Scientist: How does a nanobody grip a site where greasy helix side chains lie beside an exposed strand edge and charged lysines?

The target is a GxxExxY protein from the Patescibacteria group: MENGKVVYKELSYEIMGAIFEVFKELGYGFKERYYEDAIAKEFSNRGIKFKRQISCKLMYKGEAIGSYRFDFLVEDKIIIELKKGDYFSRNNITQALQYLKTANLRLAILVNITSNGVKFKRILNIA

The starting nanobody is: QVQLVESGGGSVQAGGSLRLSCAASGTTDDIYTMGWFRQAPGKEREGVAALLIFLPTTYYADSVKGRFTVSLDNAKNTVYLQMNSLKPEDTALYYCAAGSIITDWSTLQKSMEYWGQGTQVTVSA

Folding the sequences together gives this model.
């Protein structure tokens, strides 16, 4: 933690609060895209600035061979990746860290929408 | 992993007060809920009080509302339970719990991932 504080503490908590509000209103059981759309609406309602479906190219020997997308970039600081499921896989964590390095950003928050609630995991790109 | 260590339990007469503490250590960056549960002999464990660390949201069992207060010292990763106006029926083993899943009160107990070993509270008439 930077200076003994959580990286982007206040913004992280605003994001987490917005996502939890969406979960309270919708509950579990919808397709992942519906949560993305509801979260975007909640961010807008709260005046949280964001971009959606931000792409980053996957490069191999100087050529683009595909792209990565992340669900949100909030305030040009925090990447949000939303997944339905009960756990964060090793692949989810590795992909998030790769997004951070490619985008030169410090923090990603992985979000699982589960039948029991919302789970958050912070991924830090510490330099 | 997260380790939870409770303290502050003891014996007190009815009407008295106690303050429980629960210190969290280890990899606590993804802990977003903390709370207190209790189990009396022969009864099922029940929720007492809980909080979300990133909102001013607190939860209380109906039986303790107005008498117990849960609070957080984020700098020390410590949650407290101030118990006032204690009654004999508050006698129980009190557990601290923590988790990474944010949910409502009714689901909270089964969502908790880490548990302390408990601290005994005994309230005599």
């Amino acid at each position: 933690m930077e200076n003994g504080k959580v990286v982007y503490k206040e913004l992280s908590y605003e994001i987490m609060g917005a996502i939890f509000e969406v979960f309270k209103e919708l509950g579990y059981g919808f397709k992942e895209r519906y949560y993305e759309d509801a979260i975007a609406k909640e961010f807008s309602n709260r005046g949280i600035k964001f971009k959606r479906q931000i792409s980053c190219k996957l490069m191999y020997k100087g050529e683009a061979i595909g792209s990565y997308r992340f669900d949100f970039l909030v305030e040009d600081k925090i990447i949000i990746e939303l997944k339905k499921g009960d756990y964060f896989s090793r692949n989810n964590i590795t992909q998030a860290l790769q997004y951070l390095k490619t985008a030169n950003l410090r923090l990603a928050i992985l979000v699982n929408i589960t039948s029991n609630g919302v789970k958050f995991k912070r991924i830090l790109n510490i330099a | 992993q997260v380790q939870l260590v409770e303290s502050g339990g003891g014996s007190v007469q009815a009407g008295g007060s106690l303050r429980l503490s629960c210190a969290a250590s280890g990899t606590t960056d993804d802990i977003y809920t903390m709370g207190w549960f209790r189990q009396a002999p022969g009864k099922e464990r029940e929720g007492v009080a809980a909080l979300l660390i990133f909102l001013p949201t607190t939860y209380y069992a109906d039986s303790v509302k107005g008498r117990f207060t849960v609070s957080l010292d984020n700098a020390k990763n410590t949650v407290y339970l101030q118990m006032n106006s204690l009654k004999p029926e508050d006698t129980a083993l009190y557990y601290c719990a923590a988790g990474s899943i944010i949910t409502d009160w009714s689901t909270l107990q089964k969502s908790m991932e880490y548990w302390g070993q408990g601290t005994q509270v005994t309230v005599s008439a």

Colleague: All structures and binding effects here are predicted rather than measured. Numbering runs sequentially along each chain, without an antibody scheme. Initially, binder Tyr32 in CDR1, Leu52 and Phe54 in CDR2, and Ile102 in CDR3 cover the target's Tyr13, Met16, Phe20 and Phe120. Binder Asp30 forms a salt bridge with target Lys121.

Scientist: What does Phe54Val + Ile101Gln + Ile102Met + Thr103Gly do?

Colleague: Predicted binding is much weaker. The changes alter side chains that meet the hydrophobic patch and the target's Gly117 and Lys119, and remove Thr103's hydrogen bond to the target's Asn116 backbone. No reliable pose emerges, and no single change can be blamed.

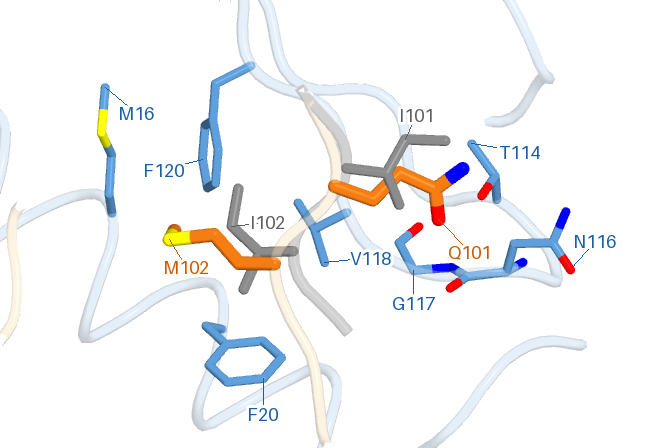
Ile102Met and Ile101Gln are overlaid on the earlier pose, old side chains gray and new ones orange, with target residues including Phe20, Gly117 and Phe120 in blue. The close-ups each come from a single predicted structure, whose polar contacts are dashed; the text goes by what most predictions agree on, which may be fewer bonds.

Scientist: And Thr103Ile + Glu113Arg, both in CDR3?

Colleague: This candidate scores far below the start, with no dependable pose. Isoleucine lacks threonine's hydrogen-bonding hydroxyl, and arginine brings positive charge near target Lys119. Either could hurt.

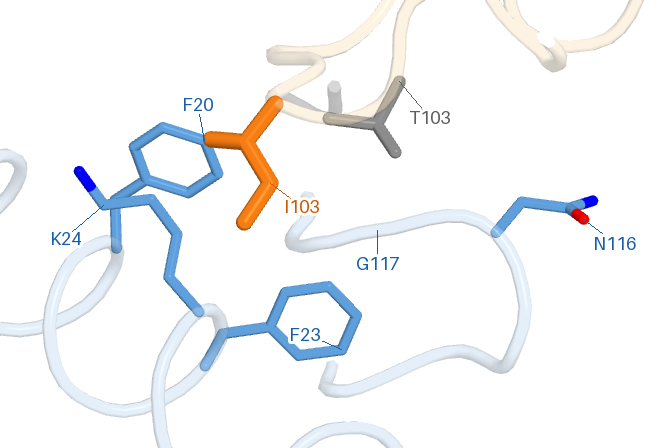
Thr103Ile is overlaid on the earlier pose near target Phe20, Phe23 and Asn116.

Scientist: What about Asp29Asn + Thr107Val?

Colleague: The modelled interaction gets weaker. Originally, Asp29 grazes target Arg122 and Thr107 rests against target Asn116. Losing a charge or a hydroxyl near these polar residues may matter, but the new pose is uncertain.

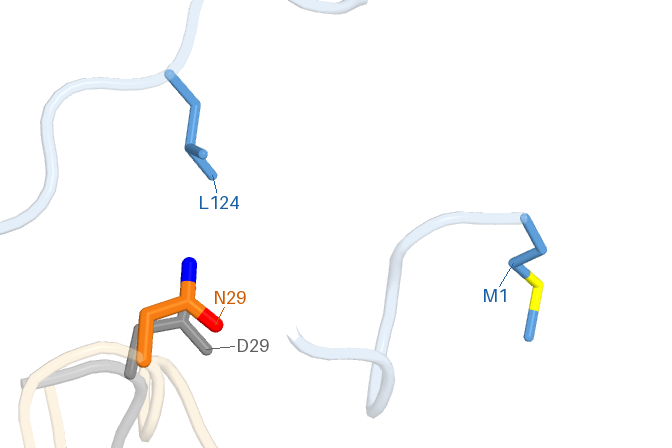
Asp29Asn is shown with target Met1 and Leu124.

Scientist: How does Leu55Lys + Ile102Leu fare?

Colleague: Predicted binding is stronger, making this the running best. Like isoleucine, Leu102 contacts target Phe20 and Phe120 and pairs its backbone with target Val118. Leu55 only brushes Phe20, and Lys55 has no stable partner. Leucine's shape may fit better, though the contacts don't explain the gain.

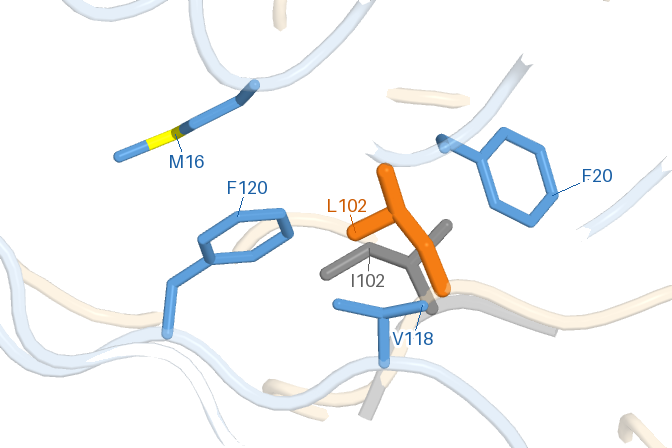
Ile102Leu sits among target Met16, Phe20, Val118 and Phe120.

Scientist: What follows from Tyr59Phe + Leu102Ser?

Colleague: It is expected to reduce affinity sharply, and the pose is unresolved. Tyr59 hardly reaches target Phe20, so the likelier cause is putting a small, polar serine against the target's aromatic rings.

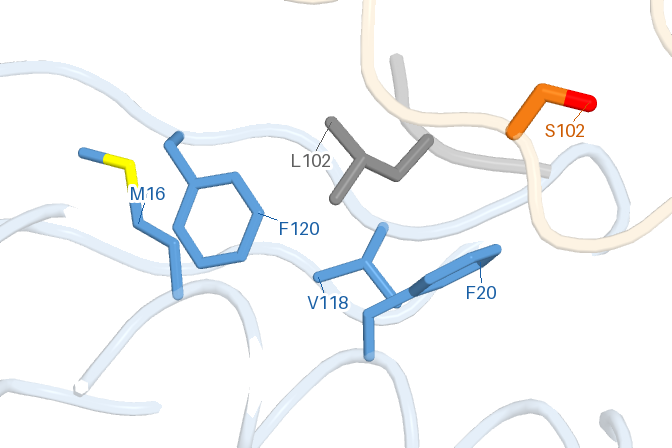
Leu102Ser is overlaid on the earlier pose beside target Phe20 and Phe120.

Scientist: And Asp30Ile + Ile101Tyr?

Colleague: That scores below the running best. Tyr101 keeps the contacts with target Gly117 and Lys119, reaches Thr114 and Asn116, and hydrogen-bonds to Asp86. However, Ile30 loses aspartate's hold on target Lys121 and the Arg122 backbone, which may outweigh those additions.

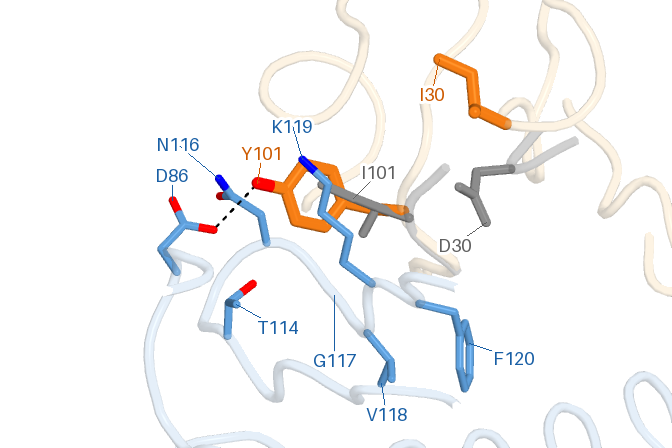
Ile101Tyr and Asp30Ile appear with target Asp86, Thr114, Asn116 and Lys119.

Scientist: What happens with Thr107Val + Glu113Val?

Colleague: The modelled interaction gets much weaker, with no trustworthy pose. Valines replace polar groups beside target Asn116 and near Lys119. Both candidates containing Thr107Val fare poorly, but neither isolates it.

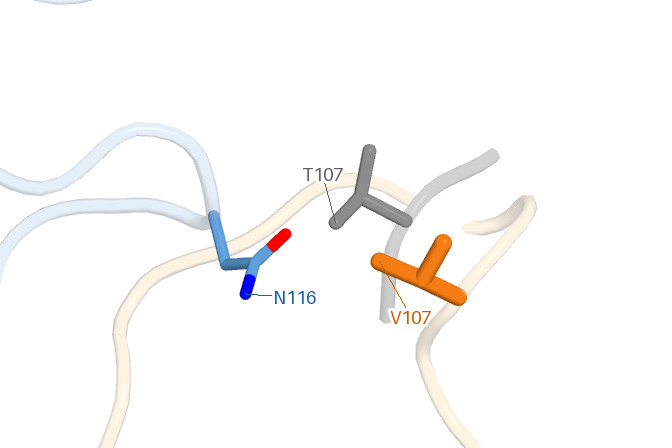
Thr107Val is shown beside target Asn116.

Scientist: What does Phe54Pro do alone?

Colleague: Predicted binding is much stronger, and the change carries forward. Proline keeps the contacts with target Tyr13 and Met16. Binder Ile53 now meets Tyr13 too, and binder Ser100 gains a backbone hydrogen bond with target Phe120. A compact, rigid residue in CDR2 may let the nanobody seat better against the strand.

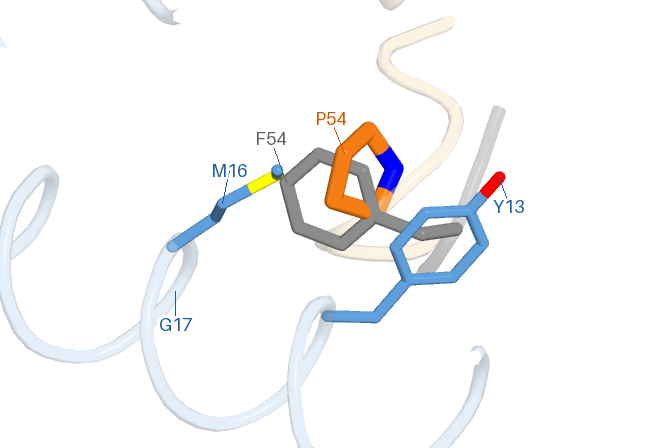
Phe54Pro faces target Tyr13, Met16 and Gly17.

Scientist: How about Leu52Phe + Ile101Trp?

Colleague: This candidate scores below the running best. Phe52 still meets target Phe20, and Trp101 adds target Thr114. The hydrogen bond to the target's Asn116 backbone passes from binder Thr103 to Thr107, which no longer nestles against that residue. The larger rings may shift CDR3 unfavorably.

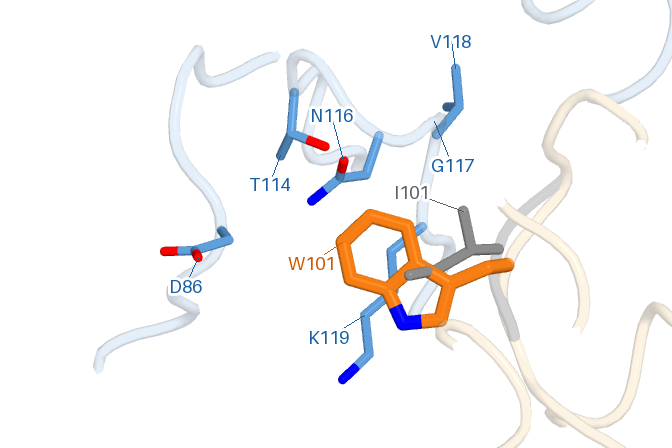
Ile101Trp is shown with target Thr114, Gly117, Val118 and Lys119.

Scientist: And Tyr32His + Ile53Thr + Pro54Asn + Tyr59His?

Colleague: Predicted binding is far weaker. Binder positions 32 and 53 lose target Tyr13, position 54 loses Met16, and unchanged Leu52 leaves Phe20. Position 59 has no lasting contact either way. Together, these more polar residues seem to cover the hydrophobic helix poorly.

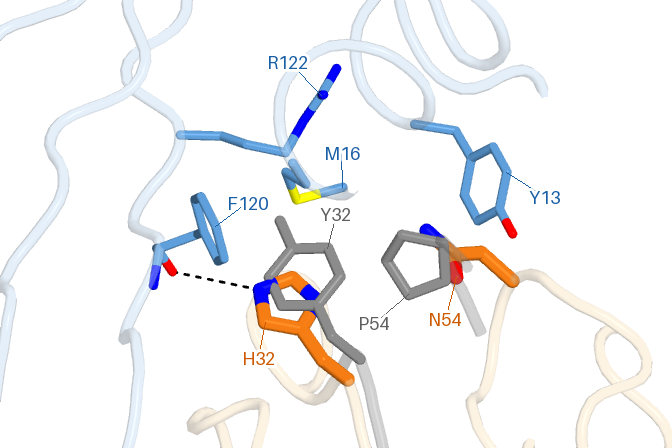
Tyr32His and Pro54Asn appear with target Tyr13, Met16 and Phe120.

Scientist: What comes of Pro54Phe + Leu102Phe?

Colleague: The modelled interaction gets much weaker. Phe54 adds target Gly17 and Phe102 adds target Met16, but binder Ser100 loses its backbone bond with target Phe120. The extra bulk may hold CDR3 off the strand.

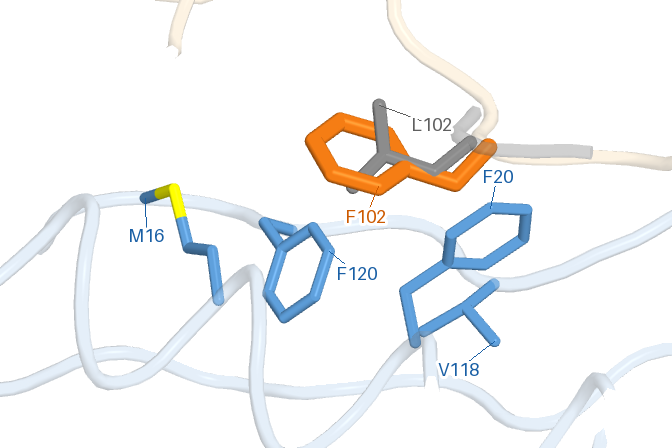
Leu102Phe sits among target Met16, Phe20, Val118 and Phe120.

Scientist: What about Gly99Ser + Asp104Thr + Thr107Arg + Gln109Glu, all in CDR3?

Colleague: They are expected to enhance affinity, and all four enter the running best. Arg107 keeps the contact with target Asn116, reaches Phe23 and hydrogen-bonds to the Ser115 backbone. Thr104 only skims target Phe20 and Lys24, while positions 99 and 109 remain without steady partners. Elsewhere, binder Leu102 gains target Met16 and binder Ile53 loses Tyr13. Arginine's long chain and polar tip offer a plausible explanation, but its effect isn't isolated.

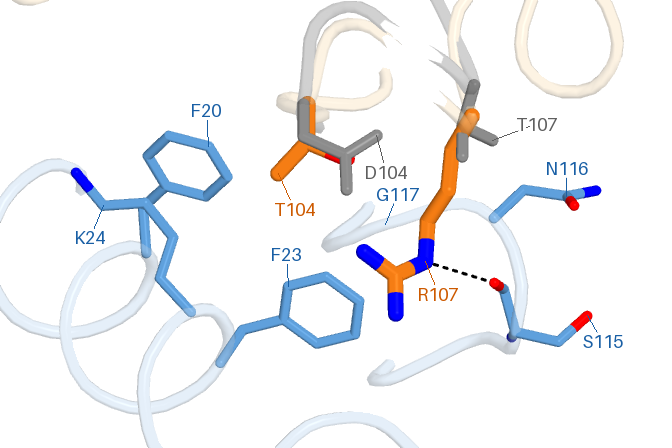
Thr107Arg and Asp104Thr appear with target Phe20, Phe23, Lys24, Ser115 and Asn116.

Scientist: And Pro54Phe by itself?

Colleague: Predicted binding is weaker. Proline here touches only target Tyr13, whereas phenylalanine also reaches Met16 and Gly17. Binder Leu102 loses Met16, though, suggesting that the ring gains its contacts at a cost to the overall fit.

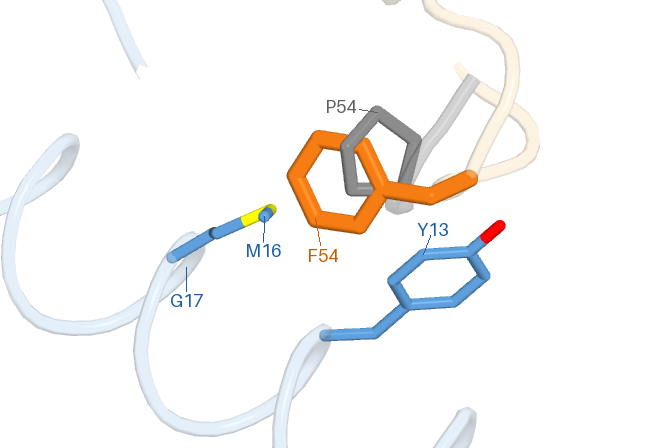
Pro54Phe faces target Tyr13, Met16 and Gly17.

Scientist: How does Asp30Tyr + Tyr32Trp + Leu102Ile + Ser111Trp fare?

Colleague: It scores far below the running best and has no reliable pose. It removes the charge that pairs with target Lys121, reshapes side chains facing Met16 and Phe120, and adds bulk near Asn116. Any of these could contribute.

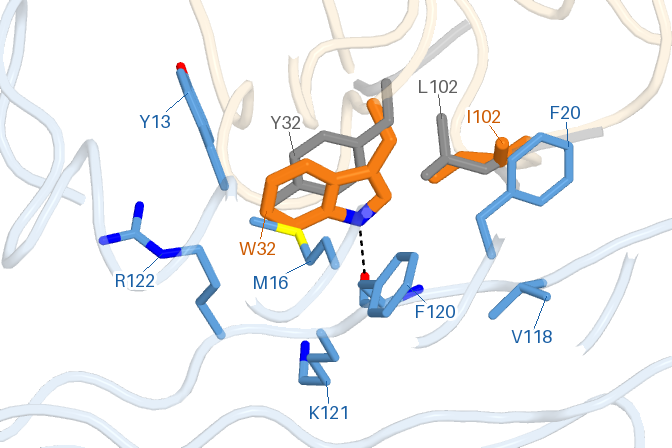
Leu102Ile and Tyr32Trp are shown with target Met16, Phe20 and Phe120.

Scientist: What does Tyr32Phe do?

Colleague: Predicted binding is essentially unchanged, so the running best keeps tyrosine. Phenylalanine retains target Met16 and Phe120 and adds Arg122, while binder Ile31 and Ile53 pick up target Met1. The hydroxyl appears dispensable.

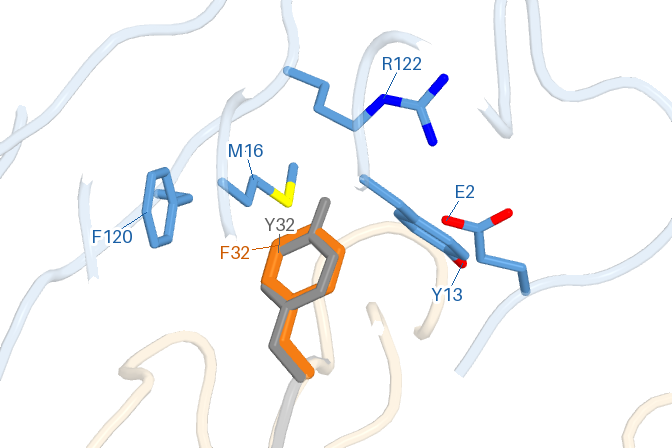
Tyr32Phe appears with target Met16, Phe120 and Arg122.

Scientist: And Ser100Lys + Ile101Leu + Thr103Ala + Glu113His?

Colleague: The modelled interaction gets far weaker. Binder position 100 loses its backbone bond with target Phe120, 103 its hydrogen bond to Asn116, and 113 the salt bridge it has by now with Lys119. Binder Asp30 also loosens, and Leu102 leaves target Met16. New contacts from binder Leu101 and Arg107 to target Asn116, and from Thr104 to target Phe20, apparently cannot compensate.

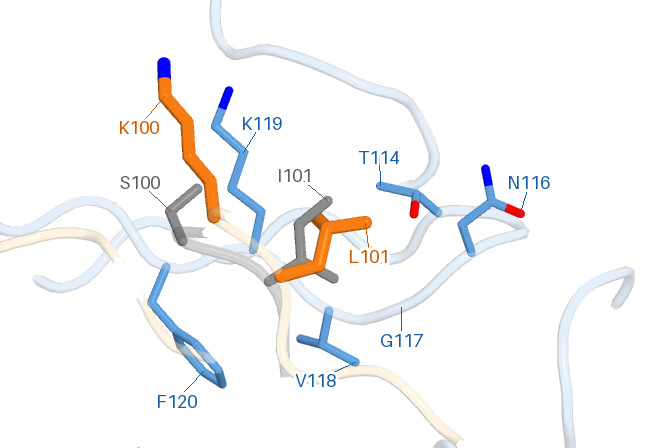
Ile101Leu and Ser100Lys are shown with target Asn116, Val118, Lys119 and Phe120.

Scientist: Which design comes out best overall?

Colleague: The one carrying Phe54Pro + Leu55Lys + Gly99Ser + Ile102Leu + Asp104Thr + Thr107Arg + Gln109Glu. Its predicted binding is far stronger than the start's, and its interface is modelled with confidence.

Its sequence is: QVQLVESGGGSVQAGGSLRLSCAASGTTDDIYTMGWFRQAPGKEREGVAALLIPKPTTYYADSVKGRFTVSLDNAKNTVYLQMNSLKPEDTALYYCAASSILTTWSRLEKSMEYWGQGTQVTVSA

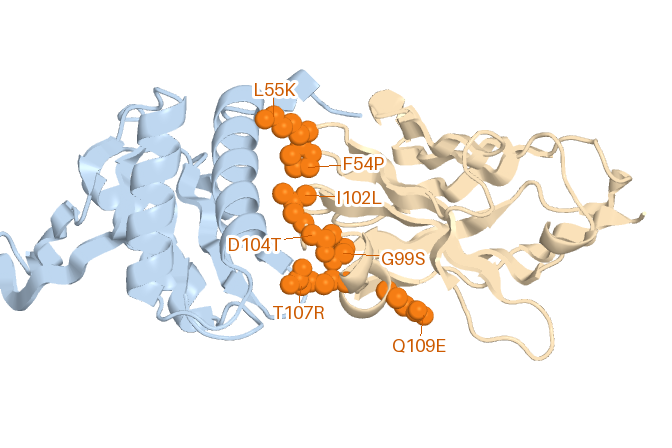
The final complex shows the target in pale blue and the binder in pale orange, with side chains that differ from the start as orange spheres.

Scientist: So what does this target want from a binder?

Colleague: The predictions favor snug hydrophobic cover for the target's Tyr13, Met16, Phe20 and Phe120. On the binder, that means proline at 54, the best-isolated gain, leucines at 52 and 102, and tyrosine or phenylalanine at 32. Along the target's strand, they favor backbone pairing from binder positions 100 and 102, with isoleucine between them.

Around that core, the favored design pairs Asp30 and Glu113 with the target's lysines, while Thr103 and Arg107 hydrogen-bond to its loop backbone. Most of these preferences rest on combined changes, so they are less certain. The predictions argue against making the core polar, stripping away those charges and hydrogen bonds, or adding large rings simply to touch more of the target.